Substitutions in a minibinder against a bacterial DUF4242 domain-containing protein

Target, a bacterial DUF4242 domain-containing protein: MSSTFYIVHHEFKAGKAEKWWETAYAAMAPGGGWDDAVVANKEKGFYNHSANAVTKNGPVYCFWEVKEGISAEEFQEFIDGPSGPGFGQDALMNICKPIDTALMNGQTPYPPVFS

Starting minibinder, 94 residues: PSERRLRRKAREARAILLQMAGLMRADGDRDSERMLHEQRGRIRALAADLPTPEARERLRRHFGVVRFENAALAAFSGPEVAALHARLREVTSS

The two are predicted to dock like this:
Amino acid sequence: MSSTFYIVHHEFKAGKAEKWWETAYAAMAPGGGWDDAVVANKEKGFYNHSANAVTKNGPVYCFWEVKEGISAEEFQEFIDGPSGPGFGQDALMNICKPIDTALMNGQTPYPPVFS
Amino acid sequence: PSERRLRRKAREARAILLQMAGLMRADGDRDSERMLHEQRGRIRALAADLPTPEARERLRRHFGVVRFENAALAAFSGPEVAALHARLREVTSS
């Protein structure tokens, strides 16, 4: 009856980290399209709550919220696709793990943006 | 922007994306070629009917999505693709 939260582990493939960061910074800069992508992705049922870089060479841990009715397989496809954090390039290996909020007494890691 | 201005931007954006798709085909990158043609198709569909401010905003937003989705091509596919993406950014930015 509610959205599902995911923790996503991004591992950089060999030699890909520097260009990935360059691409990410360009996308986040004005005119790079990041803000438009956020709105469009939320309309599709995908919302990034945070991105947490550990080192310049990875990993990056992201928290995502996914609207009720979207499967784990659909979310994986989104994360691996051009609208996801890899920009459609073969730079990341992405592991998506659903968070079991019942184990945390119903607490979500972030306030939900889907109802 | 006016309906006429957005239609012009859509035609120009679709032309640039076609050139990028041709370069991806020549490099054997069929996945990127397909993505670029899908982007062209969505722009055409959104530009077909722009009667309301909401319809025009959907097209404008999709221009941003296309810039986002092509960020990796701009970074990794050489100077000719990077130049086309820069033109795309100029045409599709407000």
């Amino acid at each position: 009856m509610s959205s599902t939260f995911y923790i996503v582990h991004h591992e950089f493939k060999a030699g890909k980290a520097e260009k990935w960061w360059e691409t990410a910074y360009a996308a986040m800069a004005p005119g790079g399209g990041w803000d438009d992508a956020v709105v469009a992705n939320k309309e599709k049922g995908f919302y990034n709550h945070s991105a947490n870089a550990v080192t310049k060479n990875g990993p990056v841990y992201c928290f995502w919220e996914v609207k009720e009715g979207i499967s784990a397989e659909e979310f994986q496809e989104f994360i691996d696709g051009p609208s996801g954090p890899g920009f459609g390039q073969d730079a990341l290996m992405n592991i998506c793990k659903p968070i079991d909020t019942a184990l945390m007494n119903g607490q979500t890691p972030y306030p939900p943006v889907f109802s | 922007p006016s309906e006429r201005r957005l239609r012009r931007k859509a035609r120009e954006a679709r032309a640039i994306l076609l050139q990028m798709a041709g370069l991806m085909r020549a490099d054997g990158d069929r996945d990127s070629e397909r993505m670029l043609h899908e982007q062209r198709g969505r722009i055409r569909a959104l530009a077909a009917d722009l009667p309301t401010p909401e319809a025009r905003e959907r097209l404008r937003r999709h221009f941003g999505v296309v810039r986002f989705e092509n960020a990796a091509l701009a970074a990794f596919s050489g100077p000719e693709v990077a130049a086309l993406h820069a033109r795309l950014r100029e045409v599709t930015s407000s």

The site combined helical target residues, including K19, T23, A27, W34 and D36, with a glycine-rich loop at P30 to G33 and loop residues P82, S83, F87 and Q89. The binder met it mainly through helix 3. There, R61 paired with target D36, F68 lay among largely nonpolar residues, E69 hydrogen-bonded to target S83, and F76 rested against target K19 and Q89.

All structures and binding outcomes here were computed, and none was measured. Each variant was made from the running best binder and compared with it.

The first variant, F76A, was predicted to bind much more weakly. The phenylalanine ring had covered target K19 and Q89, and with only a methyl group left, the binder could not be placed reliably. The loss of side-chain reach was a likely cause.

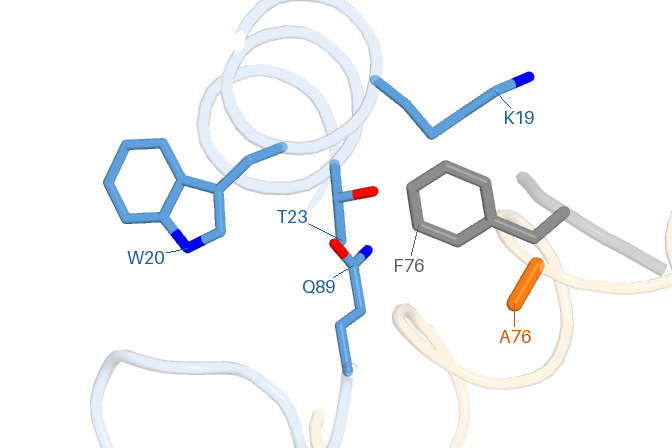
F76A beside target K19, W20, T23 and Q89, with the old side chain gray, the new one orange and target residues blue. In every panel, a dashed line is a polar contact in that particular model; the discussion ignores those that don't recur across predictions.

With A75V, the modelled interface improved. Alanine at this helix 3 position had offered a backbone hydrogen bond to target K19, whereas valine packed against target K19, E22 and T23. Its compact branched side chain probably suited the carbon-rich parts of these polar residues. The variant became the running best.

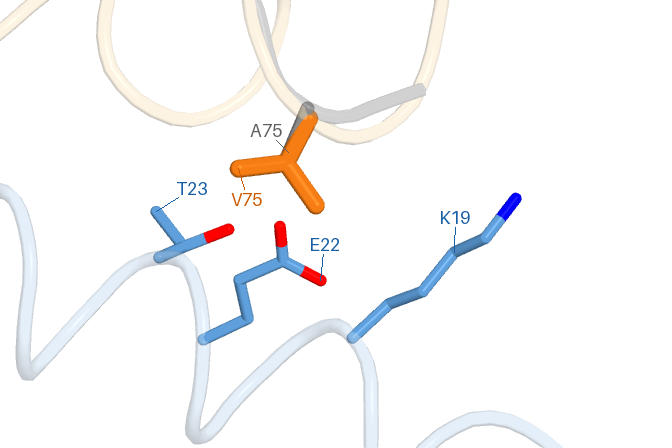
A75V with target K19, E22 and T23.

H62E had a strongly negative predicted effect. Neither side chain at this helix 3 position kept a steady hold on the target, yet binder V65 lost contact with target D36, and binder F76 with target Q89. The added negative charge may have acted indirectly, but the contacts did not show how.

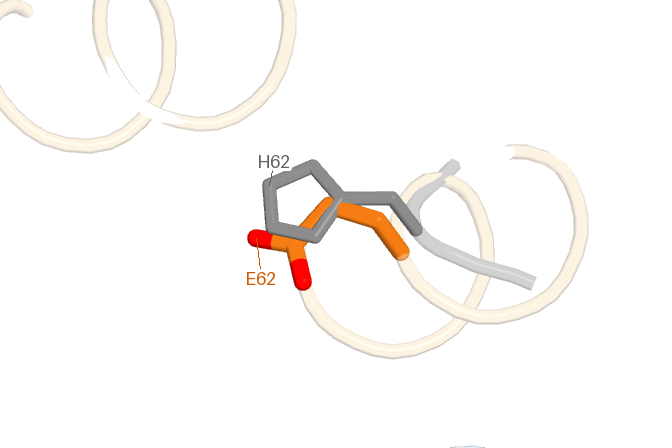
H62E, with no target residue near enough to draw.

F68E was predicted to be very harmful. The ring had nestled among target A27, G33, W34, A37, S83 and F87, while its backbone hydrogen-bonded to that of target G32. Glutamate gave no dependable complex, plausibly because burying a charge in such nonpolar surroundings is costly.

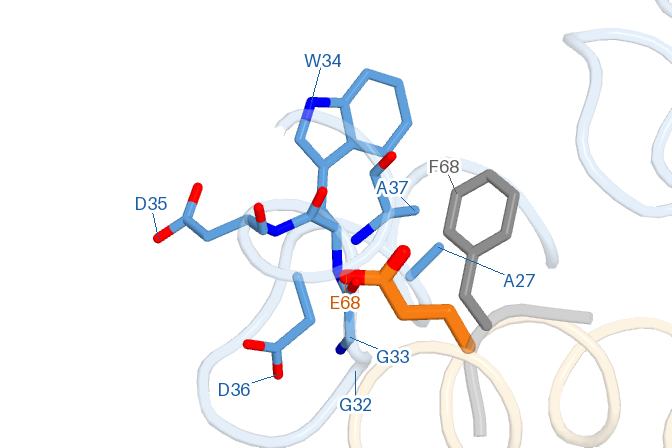
F68E superimposed on the earlier complex, near target A27, G33, W34 and A37.

The modelled interface deteriorated sharply with E69V. Glutamate had touched target P82 and hydrogen-bonded to target S83, and with valine the binding arrangement became uncertain. A valine side chain cannot form that bond, which may explain the loss.

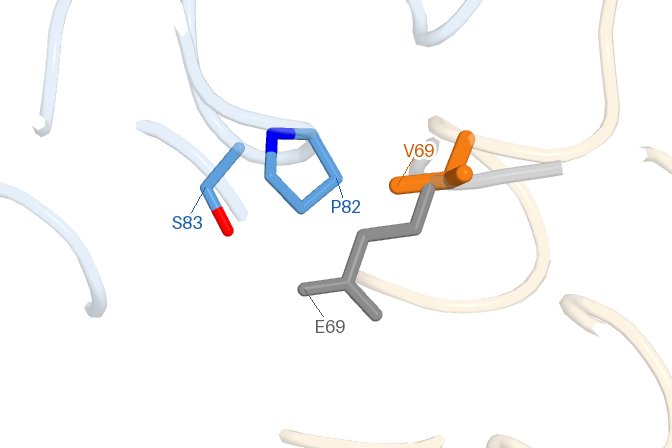
E69V beside target P82 and S83.

The F68Q variant was predicted to bind far more weakly. The ring's packing around target W34 and F87 gave way to an ill-defined complex. Since glutamine is neutral, charge alone was unlikely to explain the earlier result with glutamate.

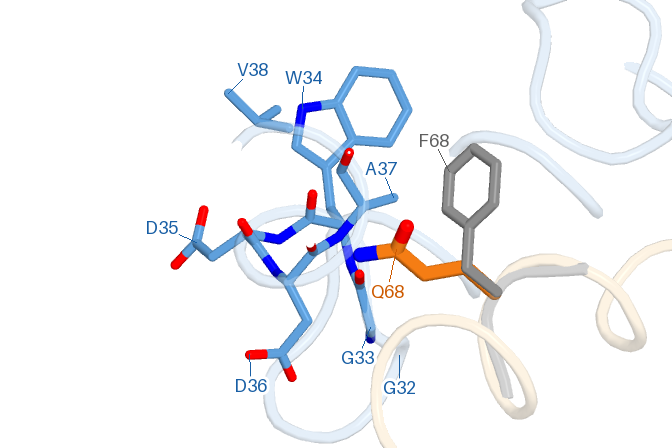
F68Q overlaid on the earlier complex, with target G32 through V38.

For E69Y, the predicted effect was strongly negative. No reliable arrangement replaced glutamate's contacts with target P82 and S83. Tyrosine can form hydrogen bonds, but its bulky ring probably could not put the hydroxyl where the carboxylate had been.

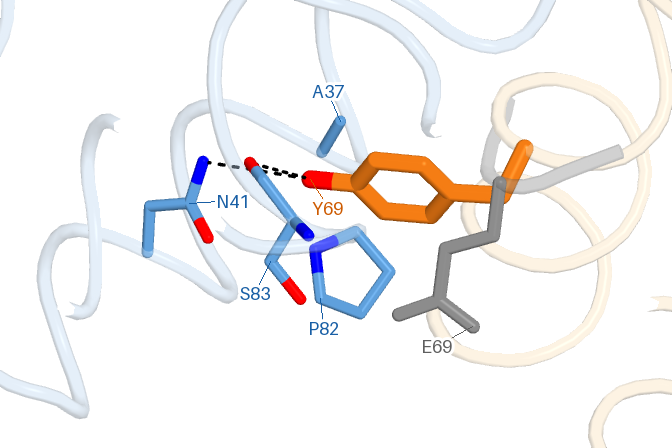
E69Y with target A37, N41, P82 and S83.

F68N was predicted to be severely harmful, and left the binder's position unresolved. Short, polar asparagine presumably could not fill the space between target A27, W34 and F87. Together, the substitutions at binder position 68 suggested a need for nonpolar bulk.

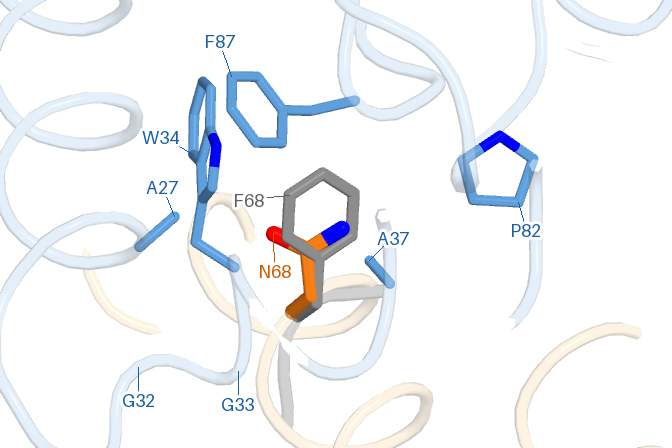
F68N placed on the earlier complex, near target A27, W34, A37 and F87.

A71K was predicted to weaken binding. Alanine, on helix 3, had only grazed target T23 and A27, while lysine lay against target T23 and A26. Closer contact was therefore not enough, perhaps because the lysine charge had no acidic partner among those residues.

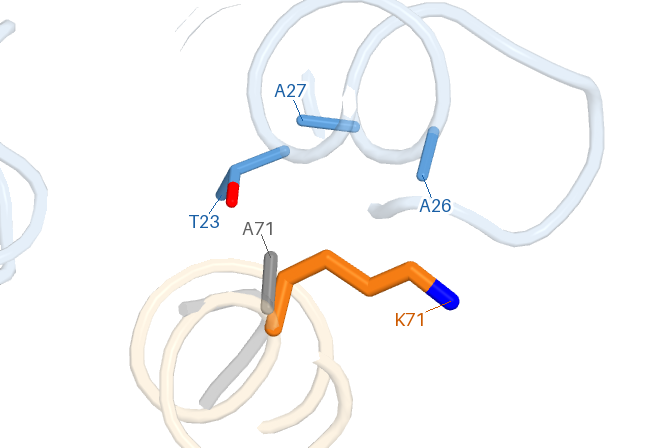
A71K beside target T23, A26 and A27.

With A72M, the modelled interface deteriorated greatly. The small helix 3 alanine had fitted against target Q89, and methionine produced no trustworthy complex. There was probably too little room for a long side chain.

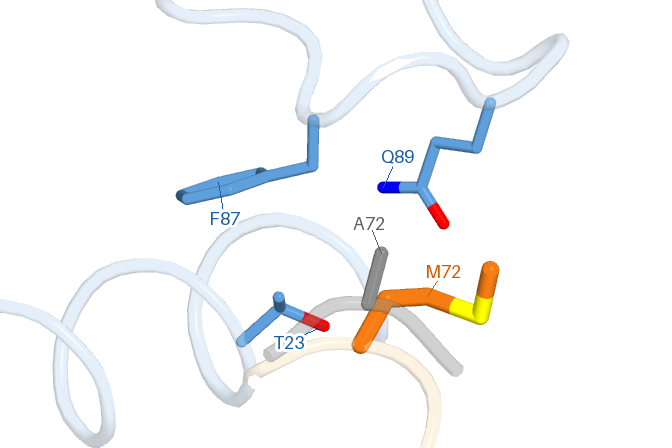
A72M with target T23, F87 and Q89.

R61W had a large negative predicted effect. Arginine had lain along target D36 and V39 and formed a salt bridge with that aspartate, whereas the tryptophan variant found no clear placement. A rigid, neutral ring apparently could not stand in for the flexible, charged side chain.

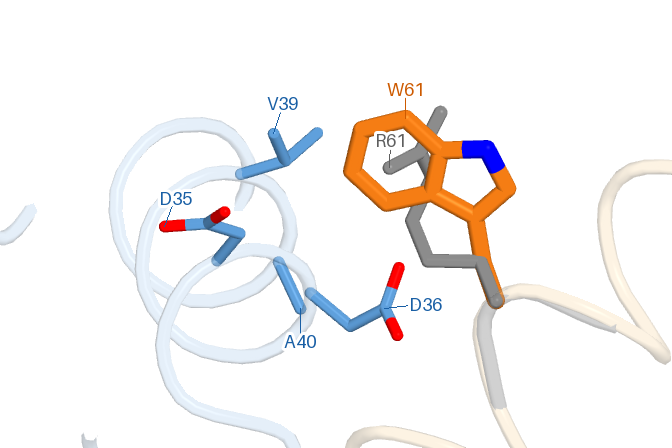
R61W superimposed on the earlier complex, beside target D35, D36, V39 and A40.

V75Y was predicted to be harmless, but no better. Tyrosine kept the contacts with target E22 and T23 and exchanged target K19 for A26. Elsewhere, binder R67 lost a salt bridge to target D36, and binder F68 lost its backbone bond to target G32. Gains and losses may have cancelled, and valine stayed.

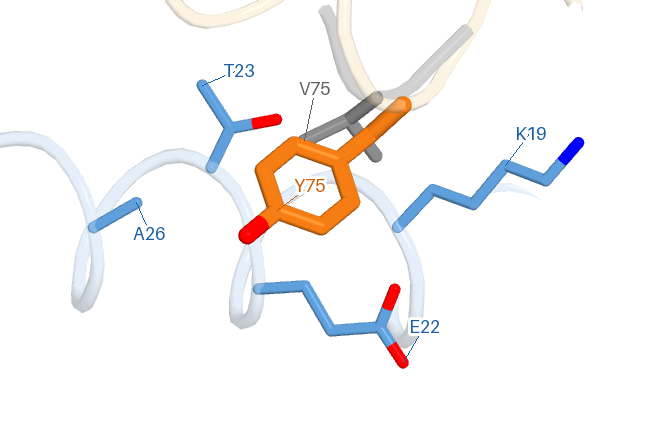
V75Y with target K19, E22, T23 and A26.

The V75W variant was predicted to bind much more weakly. Valine's fit against target K19, E22 and T23 was replaced by an uncertain complex. As tyrosine had been tolerated, the trouble was more likely tryptophan's wider double ring than aromatic character itself.

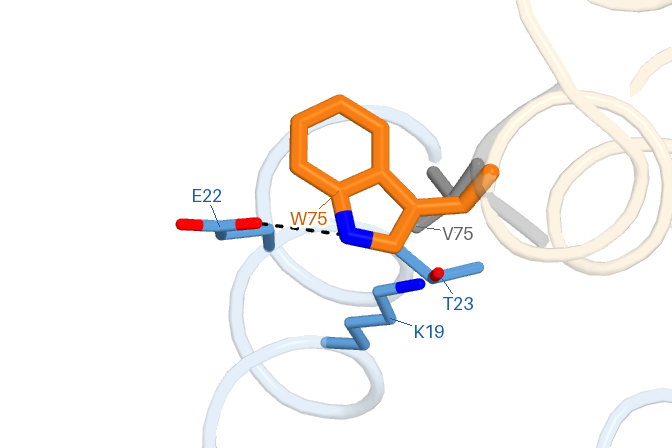
V75W beside target K19, E22 and T23.

The predicted effect of R5E was positive. This helix 1 position made no lasting contact with the target before or after, so the contacts did not explain the gain. Glutamate near the start of a helix can stabilize it, which was one possible reason. R5E joined A75V in the running best.

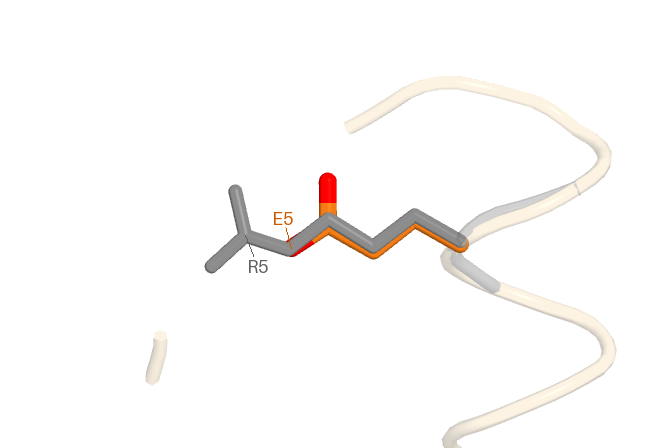
R5E, with no target residue within drawing distance.

The A71Q variant was predicted to bind more tightly. Where alanine had brushed target T23 and A27, glutamine packed against target A26 and A27 and hydrogen-bonded to the backbone of target G32. Binder E69 also gained packing against target S83, and binder R89, on helix 4, a hydrogen bond to the backbone of target P30. A neutral amide seemed to suit the edge of this loop better than lysine had, and A71Q was carried forward.

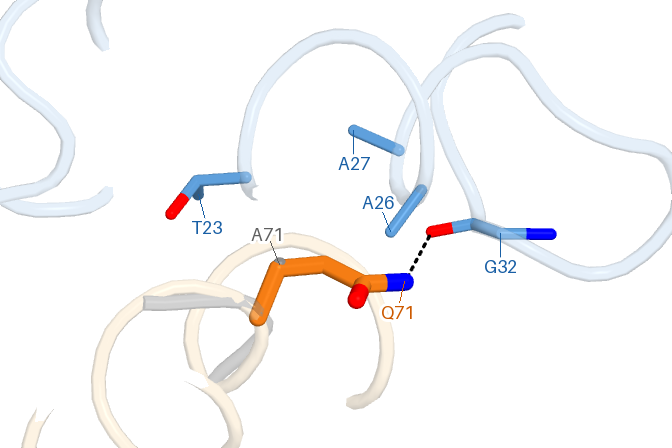
A71Q with target T23, A26, A27 and G32.

F76E left predicted binding about the same. Glutamate gave up the ring's contact with target K19, but stayed against target Q89 and hydrogen-bonded to it. Binder A72 lost contact with target F87, as did binder V75 with target K19. The new bond, which alanine's side chain could not have made, may have offset these losses. The running best kept F76.

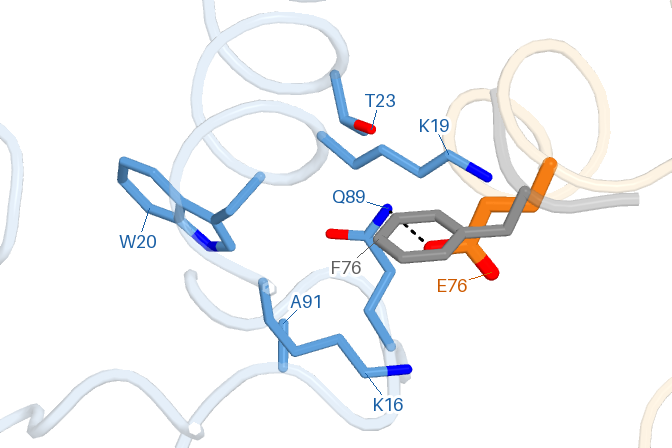
F76E near target K16, K19, W20, T23, Q89 and A91.

R61H was predicted to be highly harmful. Histidine still touched target D36 and V39 and hydrogen-bonded to the aspartate's side chain and backbone, but the salt bridge was gone. Packing also lapsed between binder E69 and target S83, and between binder A72 and target F87. As with tryptophan, the result pointed to a need for arginine's charge and reach.

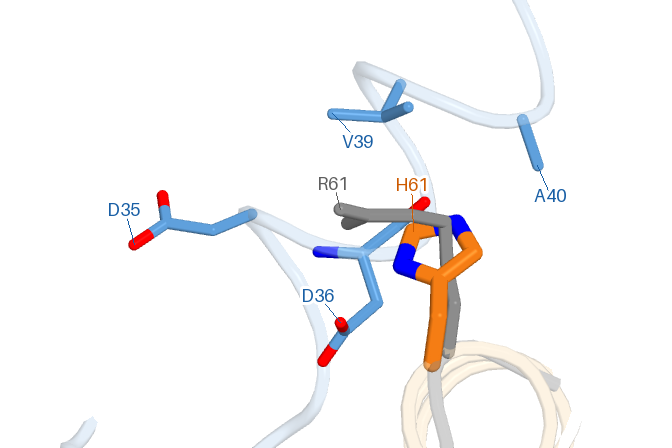
R61H beside target D35, D36, V39 and A40.

The best design overall carried R5E+A71Q+A75V. It was predicted to bind far more tightly than the start, and its interface was modelled with confidence.

Final sequence: PSERELRRKAREARAILLQMAGLMRADGDRDSERMLHEQRGRIRALAADLPTPEARERLRRHFGVVRFENQALAVFSGPEVAALHARLREVTSS

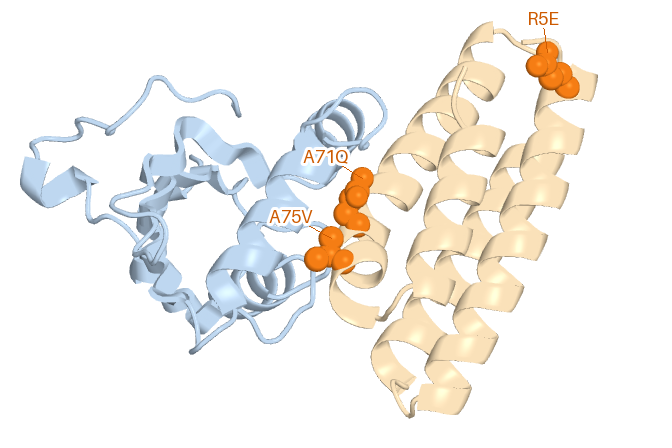
The whole final complex, with the target pale blue, the binder pale orange and the side chains changed from the start as orange spheres.

Against this target, the predictions favored an interface carried by binder helix 3. They called for a nonpolar ring at position 68 against target W34 and F87, a long positive side chain at 61 to pair with target D36, and glutamate at 69 to hydrogen-bond with target S83. Around these, they preferred a neutral amide at binder position 71 reaching the target's loop backbone, a small residue at 72, and valine at 75, where tyrosine was also tolerated. Binder position 76 accepted phenylalanine or glutamate, both long enough to reach target Q89. Away from the interface, glutamate was favored over arginine at position 5.

The binder substitutions that the predictions disfavored were polar residues at 68, tryptophan or histidine at 61, valine or tyrosine at 69, lysine at 71, methionine at 72, tryptophan at 75 and alanine at 76. They also weighed heavily against glutamate at 62, showing that a position could matter even without steady contact with the target.